# Changing a nanobody against a DUF2442 protein

The binder covers a surface of strands, loops and helix edges on its target, a DUF2442 domain-containing protein from Gammaproteobacteria. Acidic side chains lie there among aromatic and other nonpolar ones.

Target sequence: MKLQAFEHKKQYVFVLEFEDHSRVEADLSSLLADYVEPSAIKTAQIDPDWGCLMFKDGMVDIEPKTLYKFAMKNQ

Starting nanobody (VHH): QVQLQESGGGVVGPGGSLRLACAFSGRKISHYNMAWFRQTPGEERDFVAAISRKRSYTSYGDFVEGRFTITRDNAKNTVNLQMNFLKPEDTADYYCAAFRFTVGEPVKFYWGQGTQVTVSS

Predicted starting complex, target first:
């Protein structure tokens, strides 16, 4: 389930849109805080090859399936 | 099989320069973040520099103090470390590494065999 778009709200809170057109606001801090410091959150982008959320220009990534499962569980 | 081979080490005087190279093979280097570490006898490996797989994000150990530059050429499957203004304390074995930080997965590092850098008067 690929990520199609996102909107960063604040801190680790994102609105995520997946290829099935689901749209979810999720706090990603439990996934990201150990990998992405607060100052690097603005580096969020979608990797066009995998459809994953990534940070620091690919230094850190989240598999799309992992992100989808987390977002749906924590609605 | 991922394989890494370093080259370019040697002996240089204080204030001198060396350029290390790392040849990556077995897979596409563009799928990996790349790093350099260094090690002196009896110590743990120390972080020197890292570069993201898309090339635009770099990080350096504090002791580098702007003297080293990591670059990568994904078409040639190589990573380089340009080292300037070398000091005796930069003497170490330098290791190239490849890795991915995927959230929820164990981090795995692939290591080269190392190349010796000696800075002596």
């Amino acid at each position: 389930m690929k990520l199609q778009a996102f909107e960063h709200k604040k801190q680790y809170v994102f609105v995520l849109e997946f290829e099935d057109h689901s749209r979810v606001e999720a706090d990603l801090s439990s996934l990201l805080a150990d990998y992405v410091e607060p100052s690097a959150i603005k580096t969020a982008q979608i990797d066009p090859d995998w459809g994953c959320l990534m940070f620091k220009d690919g230094m850190v990534d989240i598999e799309p399936k992992t992100l989808y499962k987390f977002a749906m569980k924590n609605q | 099989q991922v394989q890494l081979q370093e080259s370019g080490g040697g002996v240089v005087g204080p204030g001198g320069s060396l350029r290390l190279a790392c040849a990556f093979s077995g897979r596409k280097i563009s799928h990996y973040n790349m790093a350099w570490f260094r090690q002196t006898p009896g110590e743990e490996r120390d972080f020197v520099a890292a570069i993201s797989r898309k090339r635009s994000y770099t990080s350096y150990g504090d002791f580098v103090e702007g003297r080293f530059t990591i670059t990568r050429d994904n078409a040639k499957n190589t990573v380089n470390l340009q080292m300037n203004f070398l000091k005796p304390e930069d003497t170490a074995d330098y290791y190239c590494a490849a890795f991915r930080f995927t959230v929820g997965e164990p981090v795995k590092f692939y290591w080269g065999q190392g190349t010796q850098v000696t800075v002596s008067s």

All structures and binding outcomes here are computed predictions, not measurements.

Numbering is sequential along each chain, not by an antibody scheme. Residues labelled "target" belong to the target, and all others to the binder, whose binding loops are CDR1, CDR2 and CDR3. Each variant is made from and compared with the baseline, the best design so far. Its changes carry forward only if it becomes the new baseline.

## S52H

Q: S52 in CDR2 hydrogen-bonds to the backbone and side chain of target D57 and rests against target M59. Does S52H hurt or help binding?

A: It hurts predicted binding badly. No reliable pose emerges, perhaps because a histidine ring cannot fit where the small hydroxyl sits.

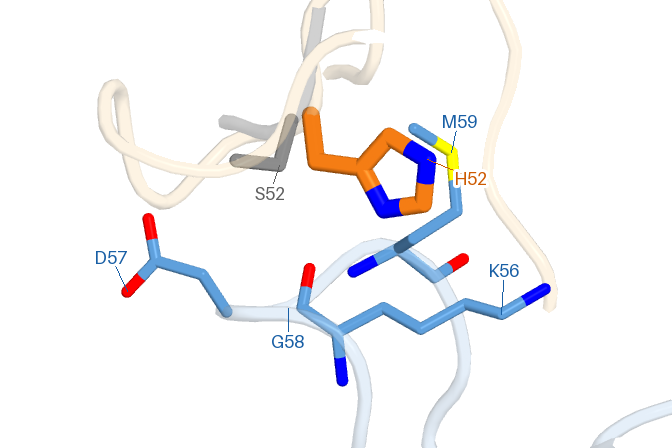
S52H is overlaid on the earlier pose near target K56, D57, G58 and M59, with the old side chain gray, the new one orange and target residues blue. The close-ups each come from a single predicted structure, whose polar contacts are dashed; the text counts only contacts that most of the models share.

## K54E

Q: K54 in CDR2 lies against target D57. Does K54E weaken binding?

A: No, it is predicted to strengthen it, and this variant becomes the baseline. The backbones of E54 and R53 gain hydrogen bonds to target D57, and H31 gains one to target D49, while N33 and S56 each lose a bond. Charge attraction cannot explain favoring an acid beside an acid, so the loop may simply settle better.

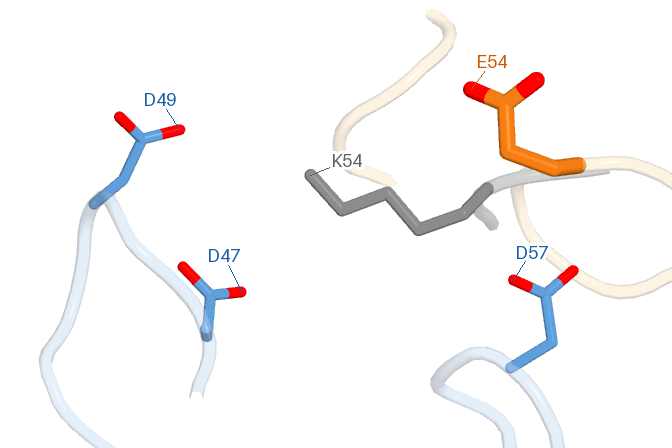
K54E is shown with target D47, D49 and D57.

## E54S/R100W

Q: The E54 backbone bonds to target D57. R100 in CDR3 lies against target W50 and forms salt bridges with target D61 and E63. Is E54S/R100W affinity-enhancing, affinity-reducing or neutral?

A: Strongly affinity-reducing in the prediction, with no dependable pose. Tryptophan cannot form arginine's salt bridges, a plausible cause, although E54S may contribute.

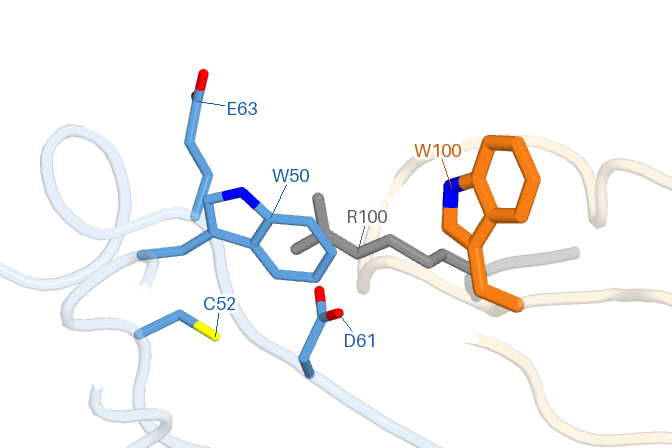
R100W is shown with target W50, C52, D61 and E63.

## R53D/F99Q

Q: R53 in CDR2 forms a salt bridge with target D47, touches target M54 and G58, and shares a backbone bond with target D57. F99 in CDR3 contacts target M59. Does R53D/F99Q disrupt association?

A: Yes, modelled association is severely disrupted, and the binder's placement is uncertain. D53 probably repels target D47, but the two changes cannot be judged separately.

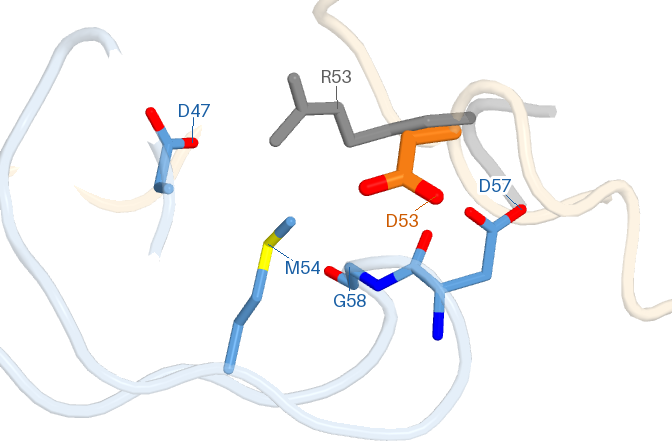
R53D is overlaid on the earlier pose near target D47, M54, D57 and G58.

## H31N/S56L

Q: H31 in CDR1 hydrogen-bonds to target D49 and touches target W50. S56 in CDR2 rests on target D57 and bonds to it through the backbone. Does H31N/S56L hurt or help?

A: It helps predicted binding, and both changes enter the baseline. N31 keeps histidine's contacts and also nestles against target D49. L56 preserves serine's contacts, while the R53 backbone adds a bond to target D57. The smaller amide may fit more snugly, though neither change can be credited alone.

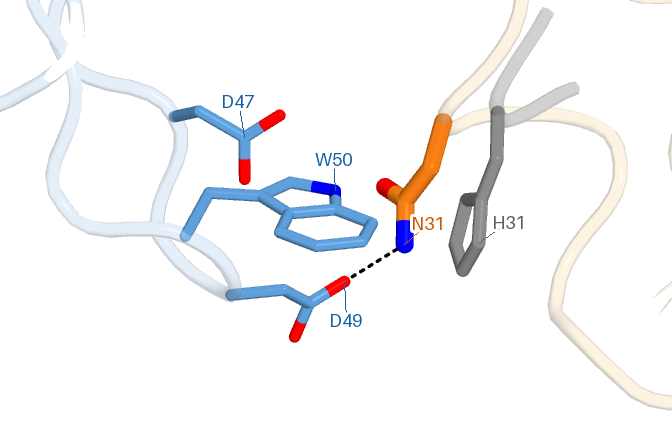
H31N is shown with target D47, D49 and W50.

## N31Y/E54V

Q: N31 bonds to target D49 and contacts target W50, while the E54 backbone bonds to target D57. Does N31Y/E54V weaken binding?

A: Yes, computed binding falls sharply. Y31 only grazes target W50. V54 contacts target M54 and bonds to the backbone of target D57, but S52, R53 and R55 each lose a bond to that aspartate. Weaker anchoring of both loops is a likely cause.

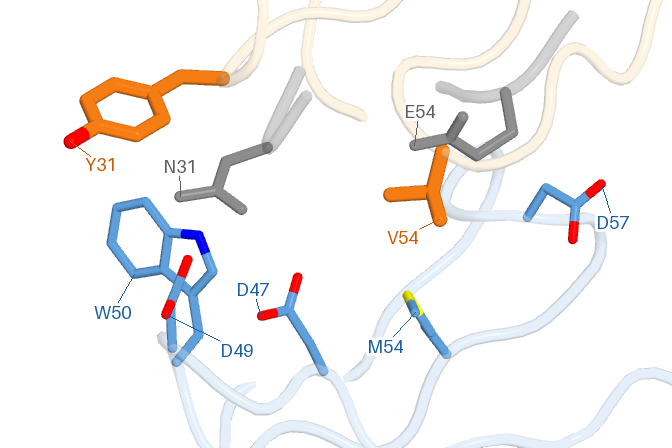
N31Y/E54V is shown with target D47, D49, W50, M54 and D57.

## Y57H/F101M

Q: Y57 in CDR2 leans on target K56 and D57. F101 in CDR3 contacts target Y35 and V60 and pairs its backbone with target D61. Does Y57H/F101M enhance affinity, reduce it or leave it unchanged?

A: It reduces predicted affinity. M101 retains phenylalanine's partners, whereas H57 only brushes the target, and nearby hydrogen bonds rearrange. Lost tyrosine packing may matter, but so may the missing phenyl ring.

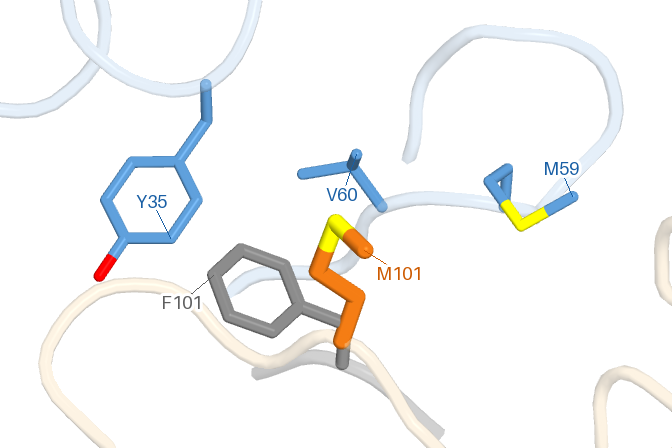
F101M is shown with target Y35, M59 and V60.

## R53K

Q: R53 pairs with target D47, contacts target M54, D57 and G58, and bonds to target D57 through its backbone. Does R53K disrupt association?

A: No, predicted association is promoted, and R53K joins the baseline. K53 keeps the backbone bonds and bridges both target D47 and D49. Target W50 gains a bond from the N31 backbone and contact with Y32. Lysine's compact charged tip may fit between the acids and let CDR1 approach.

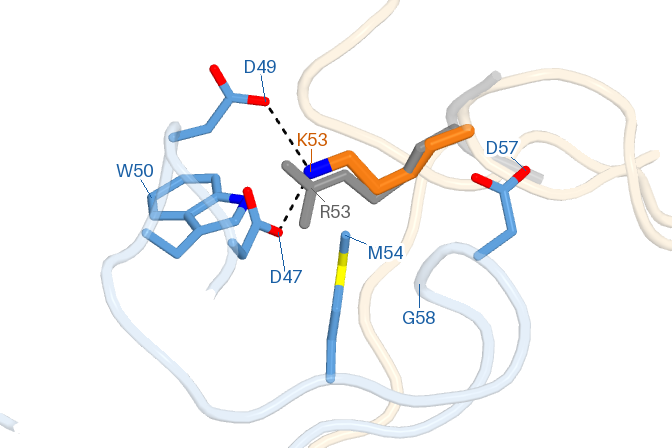
R53K is shown with target D47, D49, W50, M54, D57 and G58.

## Y57V

Q: Y57 lies against target K56 and D57. Does Y57V hurt or help?

A: It greatly hurts modelled binding. V57 touches target K56 and M59, but the newly gained CDR1 contacts with target W50 disappear, as does the bridge from K53 to target D49. A short, branched side chain may seat the binder differently.

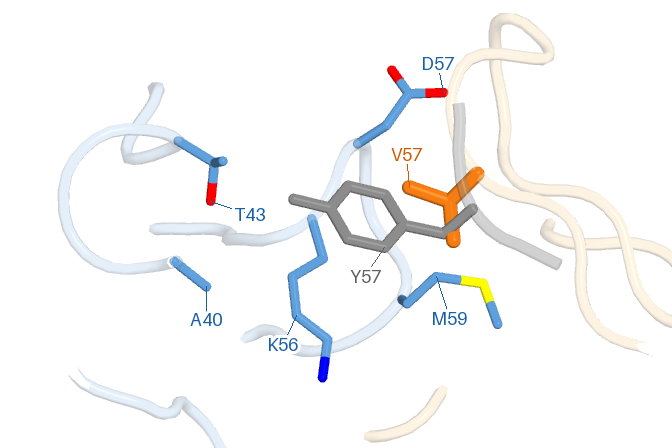
Y57V is shown with target A40, T43, K56, D57 and M59.

## Y57F/F99M

Q: Y57 contacts target K56 and D57, while F99 now only grazes target M59. Does Y57F/F99M weaken binding?

A: Yes, predicted binding is far weaker, with no trustworthy pose. Both changes look mild, yet the result suggests that the tyrosine hydroxyl, the F99 ring or both are important.

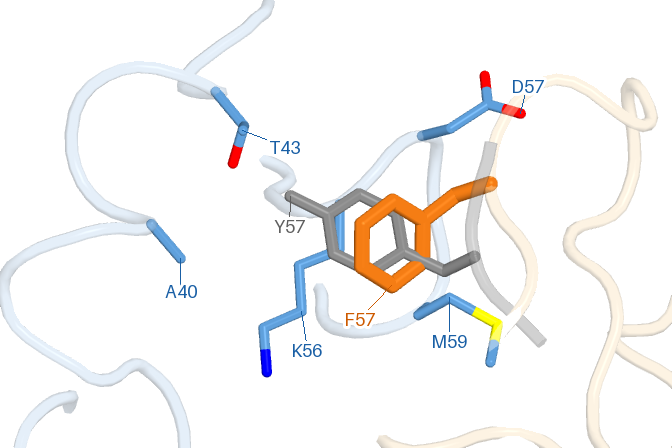
Y57F is shown with target A40, T43, K56, D57 and M59.

## T102V

Q: T102 in CDR3 touches and hydrogen-bonds to target D61. Is T102V affinity-enhancing, affinity-reducing or neutral?

A: About neutral in the prediction, so the baseline keeps T102. Valine loses the bond and only skims target D61 and E63. K53 trades its bridge to target D49 for one to target D61, and K28 pairs with target D49. These bridges may compensate, or the hydroxyl may contribute little.

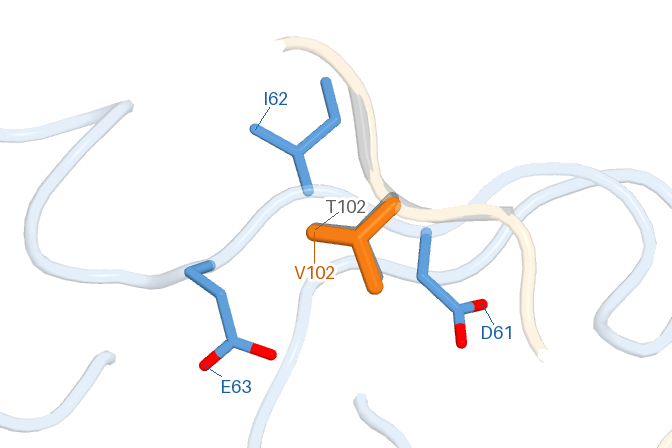
T102V is shown with target D61, I62 and E63.

## F99W

Q: F99 makes only glancing contact with target M59. Does F99W disrupt association?

A: Yes, computed association suffers greatly. W99 sits more fully against target M59, but Y32 and the N31 backbone lose hold of target W50, and K53 loses target D49. The larger ring may displace its neighbors, outweighing the added contact.

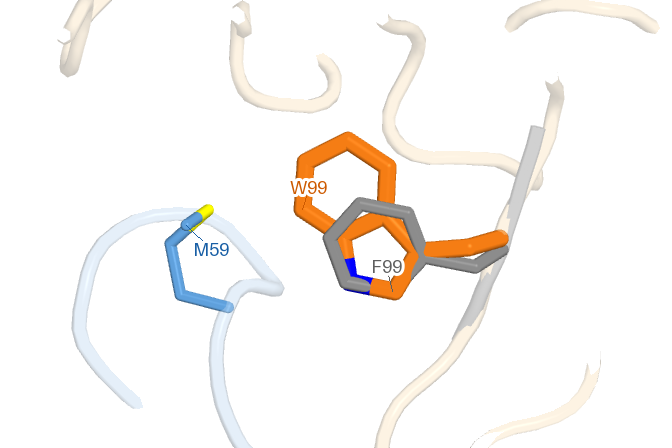
F99W is shown with target M59.

## F101L

Q: F101 rests on target Y35 and V60, with a backbone bond to target D61. Does F101L hurt or help?

A: It hurts predicted binding severely. L101 keeps the backbone bond and contacts target M59 and V60, but no longer target Y35. CDR1 also loses contacts. Leucine probably lacks the reach and flat face this patch favors.

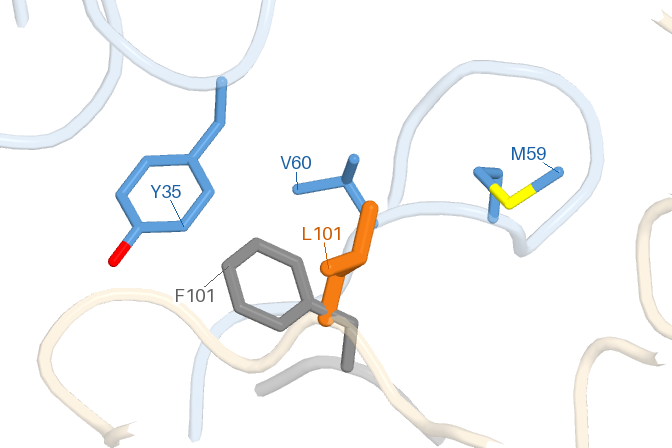
F101L is shown with target Y35, M59 and V60.

## F101W

Q: The F101 ring spans target Y35 and V60. Does F101W weaken binding?

A: Yes, binding is expected to be much weaker. W101 keeps the same partners, so its own contacts do not explain the drop. Its bulk may shift the binder, since N31 loses its backbone bond to target W50 and K53 its bridge to target D49.

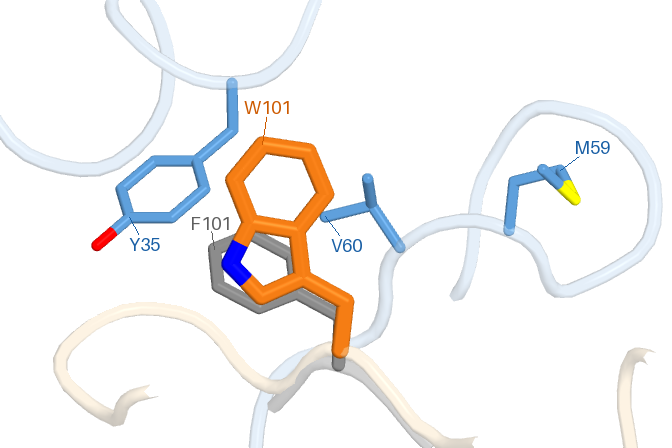
F101W is shown with target Y35, M59 and V60.

## N33Q/T102R

Q: N33 in CDR1 bonds to the backbone of target G58 and touches target M59. T102 bonds to target D61. Is N33Q/T102R affinity-enhancing, affinity-reducing or neutral?

A: Sharply affinity-reducing as modelled, without a well-defined pose. Arginine might seem suited to the nearby acids, but both new side chains are longer, and either could crowd the interface.

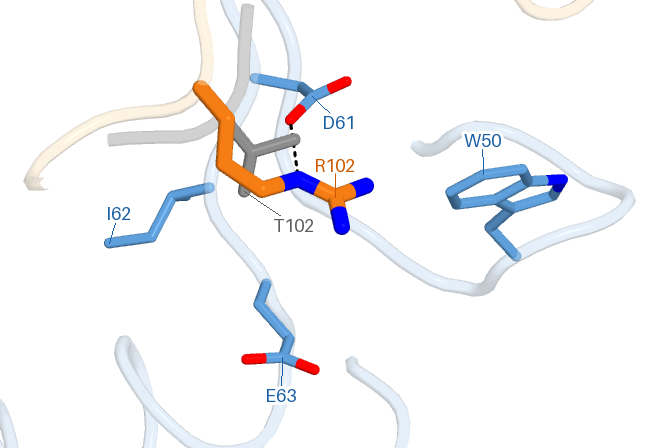
T102R is shown with target W50, D61, I62 and E63.

## R27K/N33D

Q: R27 in CDR1 just reaches target W50, while N33 engages target G58 and M59. Does R27K/N33D disrupt association?

A: Yes, predicted association is heavily disrupted, and no reliable complex emerges. Aspartate cannot donate asparagine's hydrogen bond and adds negative charge near an acidic surface. That makes N33D a plausible cause, though R27K is not ruled out.

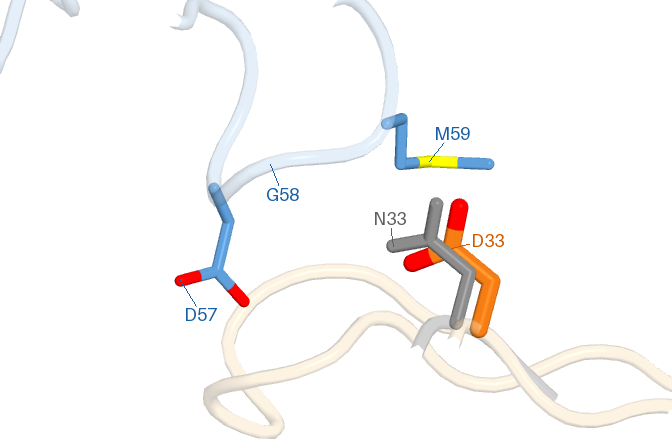
N33D is shown with target D57, G58 and M59.

## F99L

Q: F99 lightly brushes target M59. Does F99L hurt or help?

A: It hurts computed binding greatly. L99 has no consistent target contact, N31 loses its backbone bond to target W50, and K53 loses its bridge to target D49. Phenylalanine may act indirectly by bracing the loops.

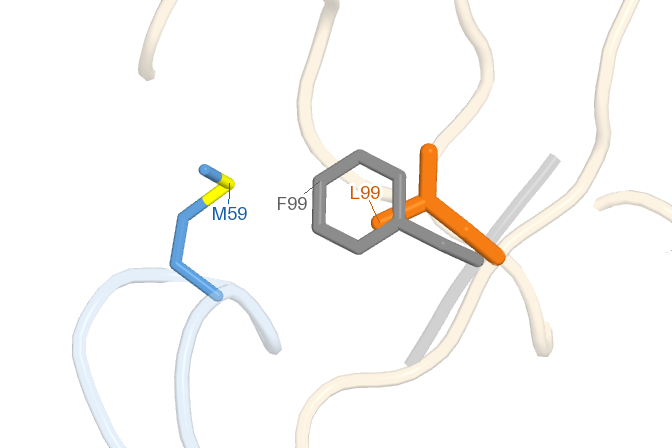
F99L is shown with target M59.

## F99K

Q: F99 sits at the fringe of target M59. Does F99K weaken binding?

A: Yes, predicted binding is far weaker, and the pose is unresolved. A flexible, charged chain probably cannot provide the ring's support, however acidic the target.

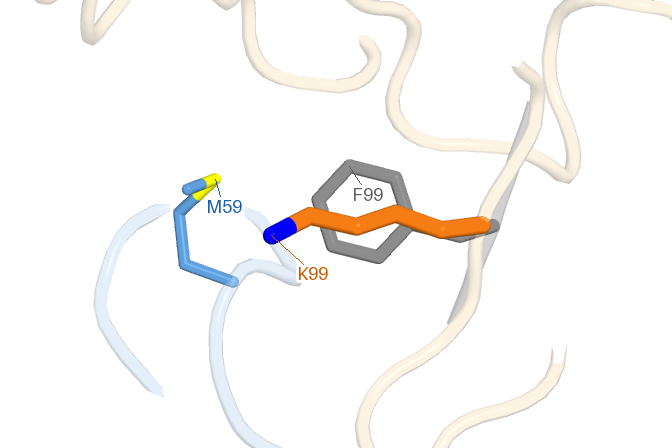
F99K is shown with target M59.

## The final design: H31N/R53K/K54E/S56L

The best design overall is the baseline established by R53K. Its predicted binding is far better than the starting design's, and its interface is modelled with confidence.

Final sequence: QVQLQESGGGVVGPGGSLRLACAFSGRKISNYNMAWFRQTPGEERDFVAAISKERLYTSYGDFVEGRFTITRDNAKNTVNLQMNFLKPEDTADYYCAAFRFTVGEPVKFYWGQGTQVTVSS

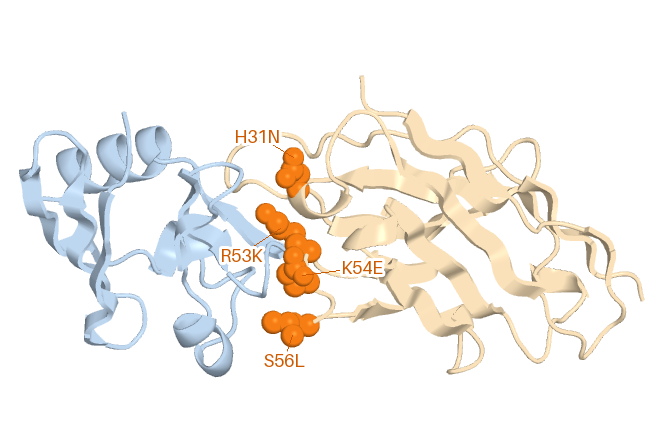
The whole final complex shows the target in pale blue and the binder in pale orange, with side chains that differ from the start as orange spheres.

## What this target wants from a binder

The predictions favor a CDR2 that surrounds target D57 with hydrogen bonds, from a small serine at 52 and the backbone of residues 53 to 56. They prefer lysine at 53 to pair with target D47 and D49, glutamate at 54, and tyrosine at 57. Positive charge seems useful where it meets specific acids, as K53 does and as R100 does with target D61 and E63.

In CDR1, the favored design has compact amides at 31 and 33, with N31 and Y32 holding target W50. In CDR3, the backbones of F101 and V103 pair with target D61, while their side chains cover target L31, Y35, V60 and I62. Phenylalanine is preferred at both 99 and 101, whereas 102 accepts threonine or valine.

The predictions argue against histidine at 52, valine at 57, and either larger or nonaromatic replacements for the two phenylalanines, even though F99 hardly meets the target. Acids at 33 or 53, tyrosine at 31, tryptophan at 100 and arginine at 102 also look risky, although that evidence comes only from paired changes.